# Edits to an Antibody Fv Against an HMA Domain-Containing Protein from Microvirga

Target, HMA domain-containing protein (Microvirga): MHLFHVPGLTCGGCLGFVTRALHGIDPAAHIEADLPARTIRVISARFESALLRALRDAGYAAAPVLQPWG

Starting antibody Fv, heavy chain then light chain, each numbered sequentially from its own first residue: VH: EVKLEESGGGLVQPGGSMKLSCVASRFEFSKMGMNWVRQSPEKGLEWVAQINSKSRNYATHYAESVKGRFTISRDDSKSSVYLQMNNLRAEDTGIYYCTGGNFANWGQGTLVTVSA VL: DIVMTQAAPSVPVTPGESVSISCRSSKSVERSDEIIMLYWFLQRPGQSPQLLIYRAEYRYSGVPDRFSGSGSGTAFTLRISRVEAEDVGVYYCMQTLQRPYTFGAGTKLELK

Predicted structure:
């Protein structure tokens, strides 16, 4: 499970594009969004680096959210 | 914004004991791991001890130089973490910081001086 | 233990210049899932450390974009573009791949 901050995630249409980008590298990925926070939770078999690269290639800057327990 | 505040430092003789406290201003404290990190001119920044969150069964870990002498503990109801330090040595002298498990938040530090 | 080495103890700089600060680890600080367990901190005079960069390259909330981190394996760089007076202090790298967590000795950024 991965948690990403996606500053460009401003609306439901943007979520559609993000979801398609991630499904392009993992069709089985499960994506949940928090649009006010501009974050997504991704359950995927792919490494975080691959997911971040797929988002970047689709035009969405993204960063892993820093979790409180490290 | 999370704020951390250490207290309990001071002057102590070698072989003595001291207990440090750190209070957090965060309502989800039980989900945070916590660390003590100390700083001295001789050794710079040195990680000392860690206590994990409730979901990780409050597991504790220590730097080798303090094992058996220091005990980290926490009281989530008081949003607090503690460091009991026994059998203190001159090399334990330094500023002691509490910091979160992700190292994003640090207290102001409390000075511990171990001197004959 | 993983030894973190910052070869330069100090770097003099003129405001407006860009600088790079290096950090090397005695072994890779990359997890098996490719996550890099490398942090950068700034300690300003009289203050506690503050987090700048996590996972080698990501800026913590509120950190100006003139700070950037890079590197992989055992070699890491913090770059500061257009240095300002408020950037004066000591910069530390730290690894959390394995306990004990370890810091570099620091690199002091000084105004000329």
């Amino acid at each position: 499970m991965h948690l990403f901050h996606v500053p460009g995630l401003t609306c439901g249409g943007c979520l559609g594009f993000v979801t398609r980008a991630l499904h392009g590298i993992d069709p089985a990925a499960h994506i949940e969004a928090d649009l006010p926070a501009r974050t997504i939770r991704v359950i995927s078999a792919r490494f975080e680096s691959a997911l971040l690269r797929a988002l970047r290639d689709a035009g969405y800057a993204a960063a892993p959210v820093l979790q409180p327990w490290g | 914004e999370v704020k951390l505040e250490e207290s309990g430092g001071g002057l102590v003789q070698p072989g003595g004991s001291m207990k440090l406290s750190c209070v957090a201003s965060r309502f989800e404290f039980s989900k945070m791991g916590m660390n003590w990190v100390r700083q001295s001119p001789e050794k710079g920044l040195e990680w000392v001890a860690q206590i994990n969150s409730k979901s990780r069964n409050y597991a504790t870990h220590y730097a080798e130089s303090v094992k058996g002498r220091f005990t980290i503990s926490r009281d989530d109801s008081k949003s607090s973490v503690y460091l009991q330090m026994n059998n203190l040595r001159a090399e334990d002298t330094g500023i002691y910081y509490c910091t979160g498990g992700n190292f994003a938040n640090w207290g102001q530090g409390t000075l511990v001086t171990v001197s004959a | 233990d993983i030894v973190m080495t910052q070869a330069a103890p100090s770097v003099p700089v003129t405001p407006g210049e860009s600088v790079s600060i290096s950090c090397r680890s005695s072994k890779s600080v990359e997890r098996s899932d490719e996550i890099i367990m490398l942090y950068w901190f700034l300690q300003r005079p009289g203050q506690s450390p503050q987090l700048l960069i996590y996972r080698a390259e990501y800026r913590y909330s509120g950190v100006p974009d003139r700070f950037s981190g890079s590197g992989s394996g055992t070699a890491f760089t913090l770059r500061i573009s257009r240095v300002e007076a408020e950037d004066v202090g000591v910069y530390y790298c730290m690894q959390t791949l394995q306990r004990p967590y370890t810091f570099g000795a620091g690199t002091k950024l000084e105004l000329k």

Every structure, contact and binding effect described here is a computed estimate, not a measurement, and would need experiments to confirm it.

## Heavy methionine 32 to isoleucine

This edit is in CDR-H1 of the starting design, the first running best. Met32 makes only slight contact with the target's Pro68. Exchanging it for isoleucine is predicted to be neutral, so the starting design stays the running best. In the model, Ile32 sits more firmly against Pro68. Both side chains are greasy and of similar size, which probably explains why so little changes.

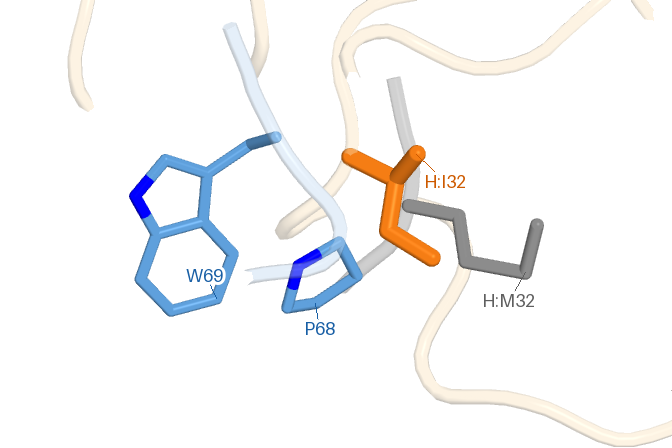
Heavy methionine 32 to isoleucine, with target residues Pro68 and Trp69 in blue, the old side chain in gray and the new one in orange. The close-ups each come from a single predicted structure, whose polar contacts are dashed; the text goes by what most predictions agree on, which may be fewer bonds.

## Heavy alanine 104 to phenylalanine, with light tyrosine 58 to isoleucine

Ala104, in CDR-H3, grazes the target's Leu66. Tyr58, in CDR-L2, lies against the target's Ala63 and Pro64. With both edits in place, the design ranks far lower in silico than the running best, which is kept. The model no longer settles on a reliable placement of the antibody, so no new contacts can be read. One edit adds a bulky ring and the other removes one. Either could be responsible, and this design cannot separate them.

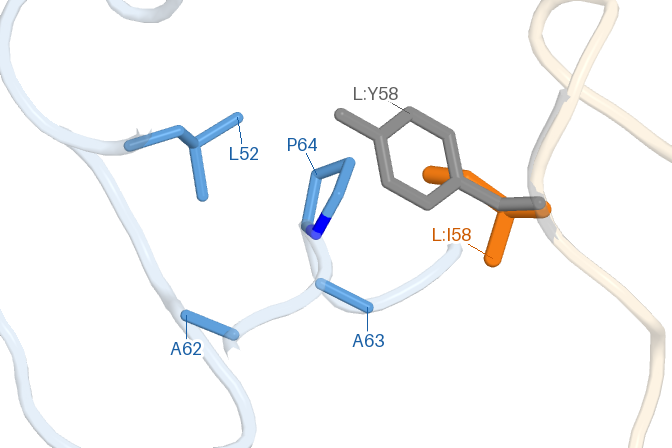
Light tyrosine 58 to isoleucine, laid onto the earlier design's pose, with target residues Leu52, Ala62, Ala63 and Pro64.

## Heavy asparagine 102 to alanine, with light tyrosine 54 to aspartate

Asn102, in CDR-H3, packs against the target's Leu66, Gln67 and Pro68. Its side chain hydrogen-bonds to the backbone of Gln67, and its own backbone bonds to that of Pro68. Tyr54, a light-chain framework residue, packs on Pro64 and Leu66 and hydrogen-bonds to the backbone of Pro64. The paired edits are predicted to impair binding severely, and the running best is unchanged. Again the modelled placement is unreliable. Alanine cannot make the asparagine's side-chain hydrogen bond, and aspartate brings charge to a greasy contact, so both edits are plausible causes.

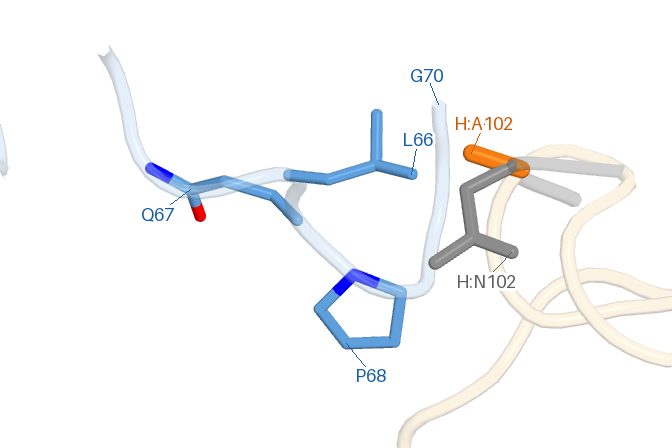
Heavy asparagine 102 to alanine, laid onto the earlier design's pose, with target residues Leu66, Gln67, Pro68 and Gly70.

## Light tyrosine 54 to phenylalanine, with light tyrosine 58 to phenylalanine

Both edits remove a hydroxyl and keep the ring. Tyr54 starts with its packing on the target's Pro64 and Leu66 and its hydrogen bond to the Pro64 backbone, while Tyr58 rests on Ala63 and Pro64. The design is a better predicted binder and becomes the running best. Phe54 keeps its packing but gives up the hydrogen bond, and Phe58 adds contact with Leu52. Elsewhere, heavy Asn102 no longer packs on Gln67. A likely reason for the gain is that plain aromatic rings suit these mostly nonpolar neighbors, though the two edits are not tested apart.

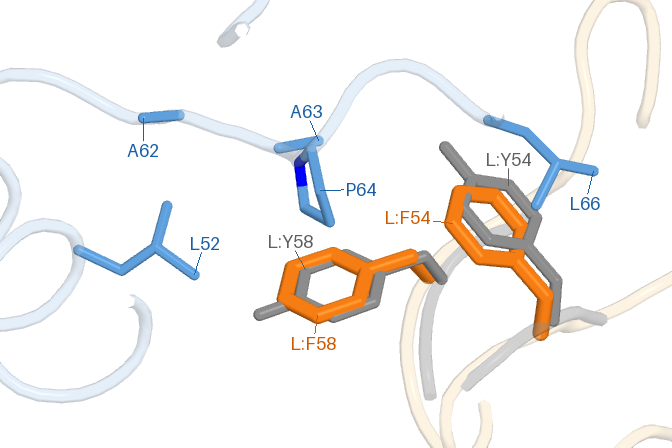
Light tyrosines 54 and 58 to phenylalanine, with target residues Leu52, Ala62, Ala63, Pro64 and Leu66.

## Heavy serine 55 to aspartate, with heavy arginine 56 to lysine

Both positions are in CDR-H2. In the running best, Ser55 has no lasting contact with the target, and Arg56 only brushes Gly70. The edited design performs about as well in silico, so the running best stays. Neither Asp55 nor Lys56 holds a steady contact. Since little was touching the target here to begin with, there was probably little to lose.

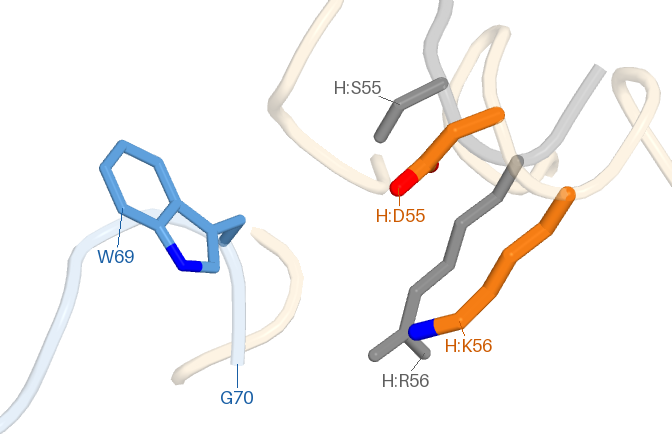
Heavy serine 55 to aspartate and heavy arginine 56 to lysine, with target residues Trp69 and Gly70.

## Light phenylalanine 54 to arginine

Phe54 now packs on the target's Pro64 and Leu66. Here it alone is replaced, by a long, positively charged side chain. The edit is predicted to be strongly deleterious, and phenylalanine is retained. The model loses its reliable placement of the antibody, leaving no contacts to interpret. A charged group is probably a poor substitute for an aromatic ring beside proline and leucine.

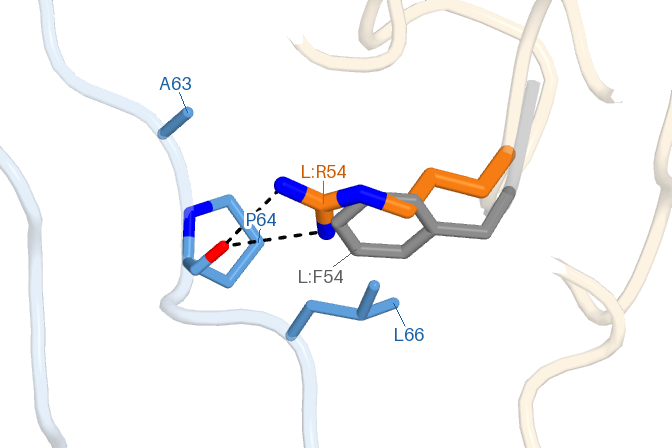
Light phenylalanine 54 to arginine, with target residues Ala63, Pro64 and Leu66.

## Light isoleucine 35 to valine

Ile35, in CDR-L1, packs on the target's Glu48. Valine is also greasy but slightly smaller. Predicted binding is essentially level with the running best, which is not replaced. Val35 makes only light contact with Glu48, so the trimmed packing seems to matter little to the prediction.

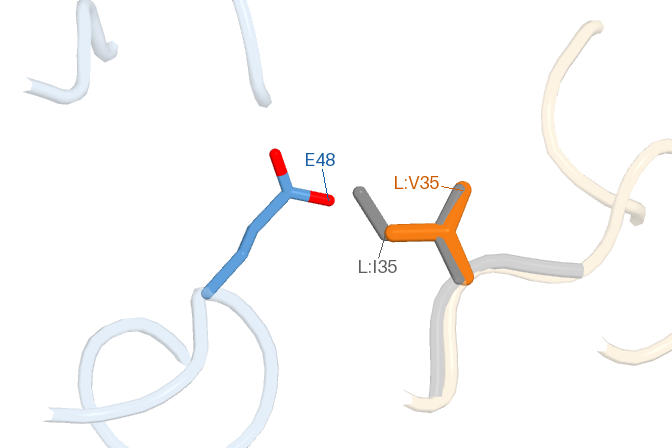
Light isoleucine 35 to valine, with target residue Glu48.

## Light glutamate 34 to glycine, with light isoleucine 35 to threonine

These neighbors are both in CDR-L1. Glu34 packs on the target's Phe47 and hydrogen-bonds to Ser49, while Ile35 packs on Glu48. Together the edits make a far poorer predicted binder, and the running best holds. Neither new residue keeps a steady contact, and light Arg55 also stops packing on Pro64. Glycine has no side chain with which to replace the glutamate's contacts, a likely contributor, but the threonine edit may add to the loss.

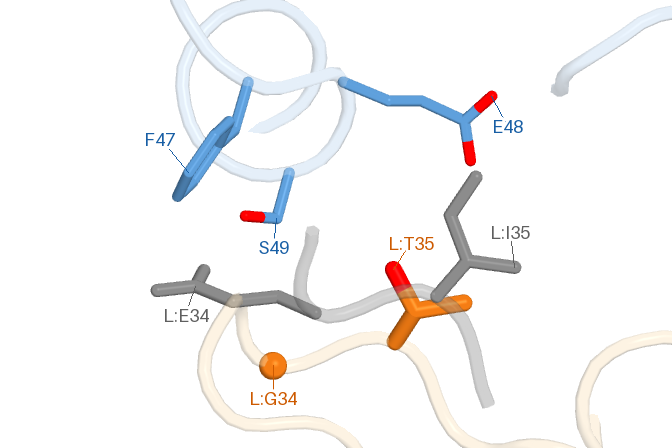
Light glutamate 34 to glycine and light isoleucine 35 to threonine, with target residues Phe47, Glu48 and Ser49.

## Heavy methionine 32 to leucine, with heavy serine 53 to isoleucine

Met32 still makes only slight contact with the target's Pro68, and Ser53, in CDR-H2, has no steady partner. This design neither outperforms nor underperforms the running best in silico by any meaningful margin, and it is not carried forward. Leu32 packs on Pro68 and Ile53 packs on Gly70. The added contacts bring no predicted benefit, and the model does not show why.

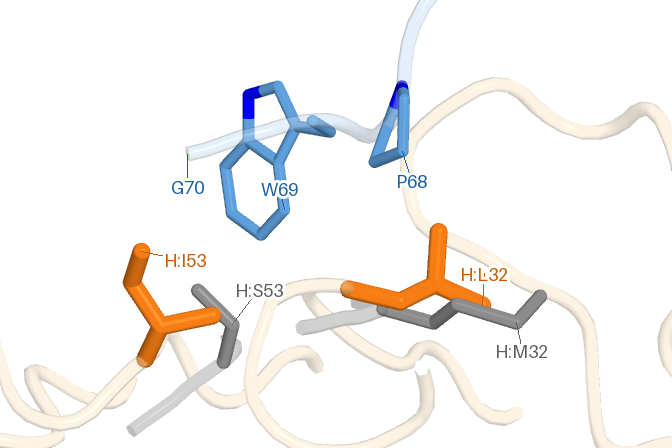
Heavy methionine 32 to leucine and heavy serine 53 to isoleucine, with target residues Pro68, Trp69 and Gly70.

## Heavy glycine 101 to tyrosine

Gly101, in CDR-H3, barely reaches the target's Gly70. This edit gives the position a large aromatic side chain. It is predicted to improve binding, and the design becomes the running best. Tyr101 packs on Trp69 and Gly70. Nearby, Met32 now packs on Pro68, the Asn52 side chain hydrogen-bonds to the backbone of Gly70, and Ser53 forms a backbone-to-backbone hydrogen bond with Gly70. The ring probably helps by covering a stretch of target that glycine left largely untouched.

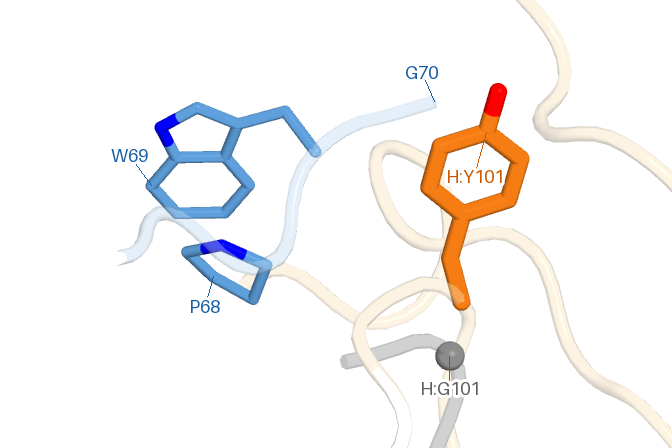
Heavy glycine 101 to tyrosine, with target residues Pro68, Trp69 and Gly70.

## Heavy lysine 31 to leucine, with light glutamate 34 to glycine

Lys31, in CDR-H1, packs on the target's Trp69 and bonds through its backbone to the backbone of Gly70. Glu34 has the same contacts as before, with Phe47 and Ser49. The combination ranks far lower than the running best and is set aside. Leu31 preserves both of lysine's contacts, but Gly34 holds none of glutamate's, and heavy Met32 loses its packing on Trp69. The missing glutamate contacts are a likely part of the problem, though the leucine edit is not cleared by this result.

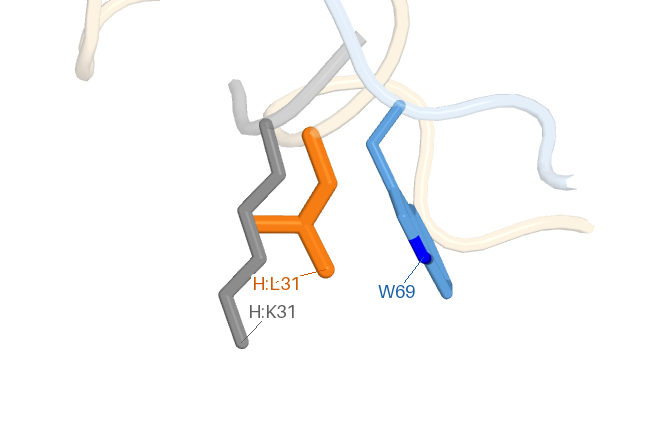
Heavy lysine 31 to leucine, with target residue Trp69.

## Heavy methionine 32 to isoleucine, with heavy asparagine 102 to histidine

In the current running best, Met32 packs on the target's Pro68 and Trp69. Asn102 packs on Leu66, Gln67 and Pro68, and its side chain hydrogen-bonds to the Gln67 backbone. The paired edits are predicted to impair binding, so both original residues stay. Ile32 keeps Pro68 but loses Trp69. His102 keeps the hydrogen bond but packs only on Leu66. Reduced packing at both positions may explain the drop, with no way to divide the blame.

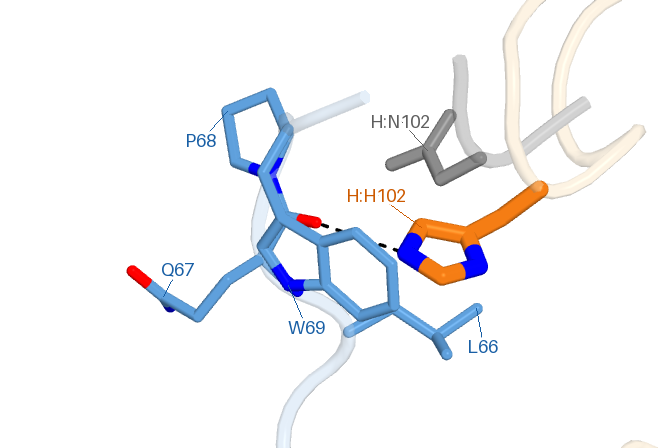
Heavy asparagine 102 to histidine, with target residues Leu66, Gln67, Pro68 and Trp69.

## Heavy asparagine 52 to arginine, with light arginine 55 to lysine

Asn52, in CDR-H2, hydrogen-bonds through its side chain to the backbone of the target's Gly70. Arg55, in CDR-L2, forms a salt bridge with Glu48 and packs on Pro64. With both edits, the design outperforms the running best in silico and takes its place. Arg52 keeps the hydrogen bond and adds packing on Gly70, while Lys55 retains both of arginine's contacts. Tyr101 loses its packing on Trp69. The longer side chain at 52 may account for the gain, but the edits are not tested separately.

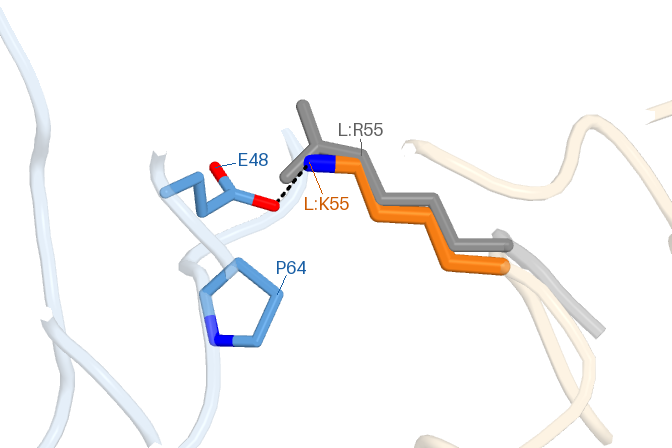
Light arginine 55 to lysine, with target residues Glu48 and Pro64.

## Light glutamate 34 to glutamine, with light phenylalanine 58 to valine

Glu34 still packs on the target's Phe47 and hydrogen-bonds to Ser49, and Phe58 packs on Ala63 and Pro64. The first edit removes a negative charge, the second an aromatic ring. The result is a much poorer predicted binder, and the running best stands. Gln34 reproduces glutamate's listed contacts, while Val58 keeps Pro64 but loses Ala63. The lost ring is one plausible cause, yet so small a change in contacts does not explain so large a drop.

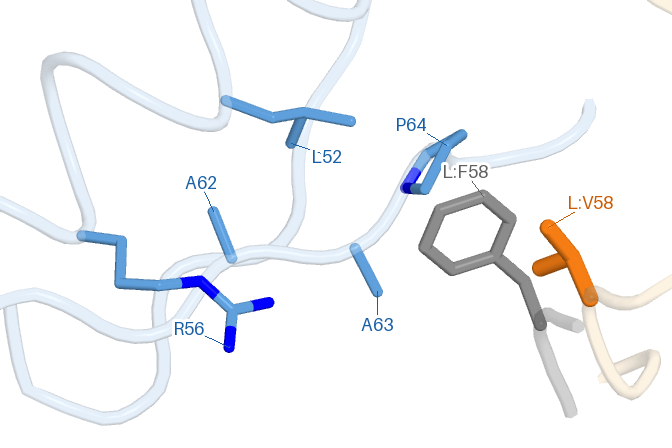
Light phenylalanine 58 to valine, with target residues Leu52, Arg56, Ala62, Ala63 and Pro64.

## Heavy tyrosine 101 to lysine, with light phenylalanine 54 to aspartate

Tyr101 packs on the target's Gly70, and Phe54 on Pro64 and Leu66. Both aromatic rings give way to charged side chains. The pair is predicted to be severely deleterious, and neither edit is kept. No reliable placement remains in the model. Putting charge where Phe54 meets proline and leucine is a likely fault, but the share due to Lys101 is unknown.

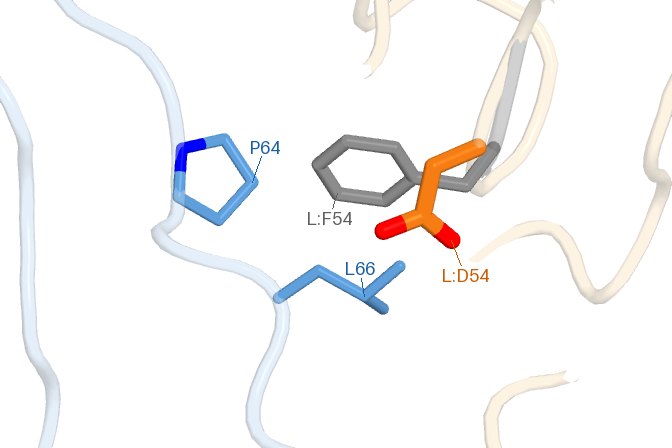
Light phenylalanine 54 to aspartate, laid onto the earlier design's pose, with target residues Pro64 and Leu66.

## Light phenylalanine 58 to aspartate

Phe58, packed on the target's Ala63 and Pro64, is replaced on its own by a smaller, negatively charged residue. The design falls far below the running best in predicted binding, and phenylalanine stays. Asp58 holds on to Pro64 but not Ala63, while light Phe54 picks up contact with Val65. A charged side chain is probably ill suited to this nonpolar surface, and the contact gained nearby does not make up for it.

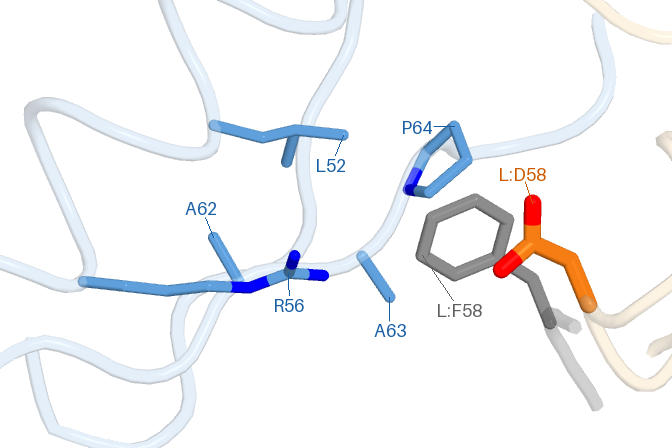
Light phenylalanine 58 to aspartate, with target residues Leu52, Arg56, Ala62, Ala63 and Pro64.

## The overall best design

The best predicted binder is the design that introduced heavy Arg52 and light Lys55. It also carries heavy Tyr101 and light Phe54 and Phe58, and it ranks far above the starting antibody in silico.

Final design, heavy chain then light chain: VH: EVKLEESGGGLVQPGGSMKLSCVASRFEFSKMGMNWVRQSPEKGLEWVAQIRSKSRNYATHYAESVKGRFTISRDDSKSSVYLQMNNLRAEDTGIYYCTGYNFANWGQGTLVTVSA VL: DIVMTQAAPSVPVTPGESVSISCRSSKSVERSDEIIMLYWFLQRPGQSPQLLIFKAEFRYSGVPDRFSGSGSGTAFTLRISRVEAEDVGVYYCMQTLQRPYTFGAGTKLELK

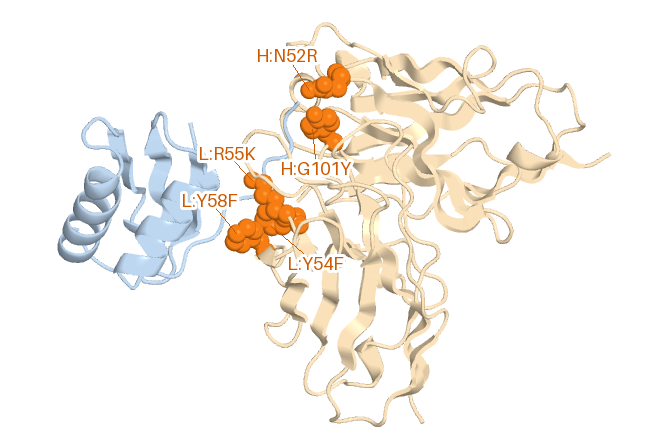
The whole final complex, with the target in pale blue, the binder in pale orange and the side chains that differ from the start as orange spheres.

## What this target wants from a binder

The predictions favor aromatic rings at light 54 and 58, against the target's Ala63, Pro64 and Leu66. Phenylalanine replaced tyrosine at both positions in a better-ranked design. Charge is the clearest thing to avoid: arginine at 54 and aspartate at 58 each fail badly alone. Isoleucine and valine at 58 also appear in poor designs, but only alongside other edits.

Light Glu34 looks worth keeping for its contacts with Phe47 and Ser49. Every design that changes it ranks far lower, though always with a second edit. Light 35 tolerates valine, and light 55 needs a positive charge that can pair with the target's Glu48; both arginine and lysine manage this.

On the heavy chain, tyrosine at 101 is favored by a single-edit comparison. Asn102 is best left alone, since alanine and histidine both occur in lower-ranked designs, again with partners. Arginine at 52 is promising for reaching Gly70, though it was tested only together with light Lys55. Position 32 accepts greasy side chains with little predicted gain, and heavy 55 and 56 offer little leverage in the changes tried.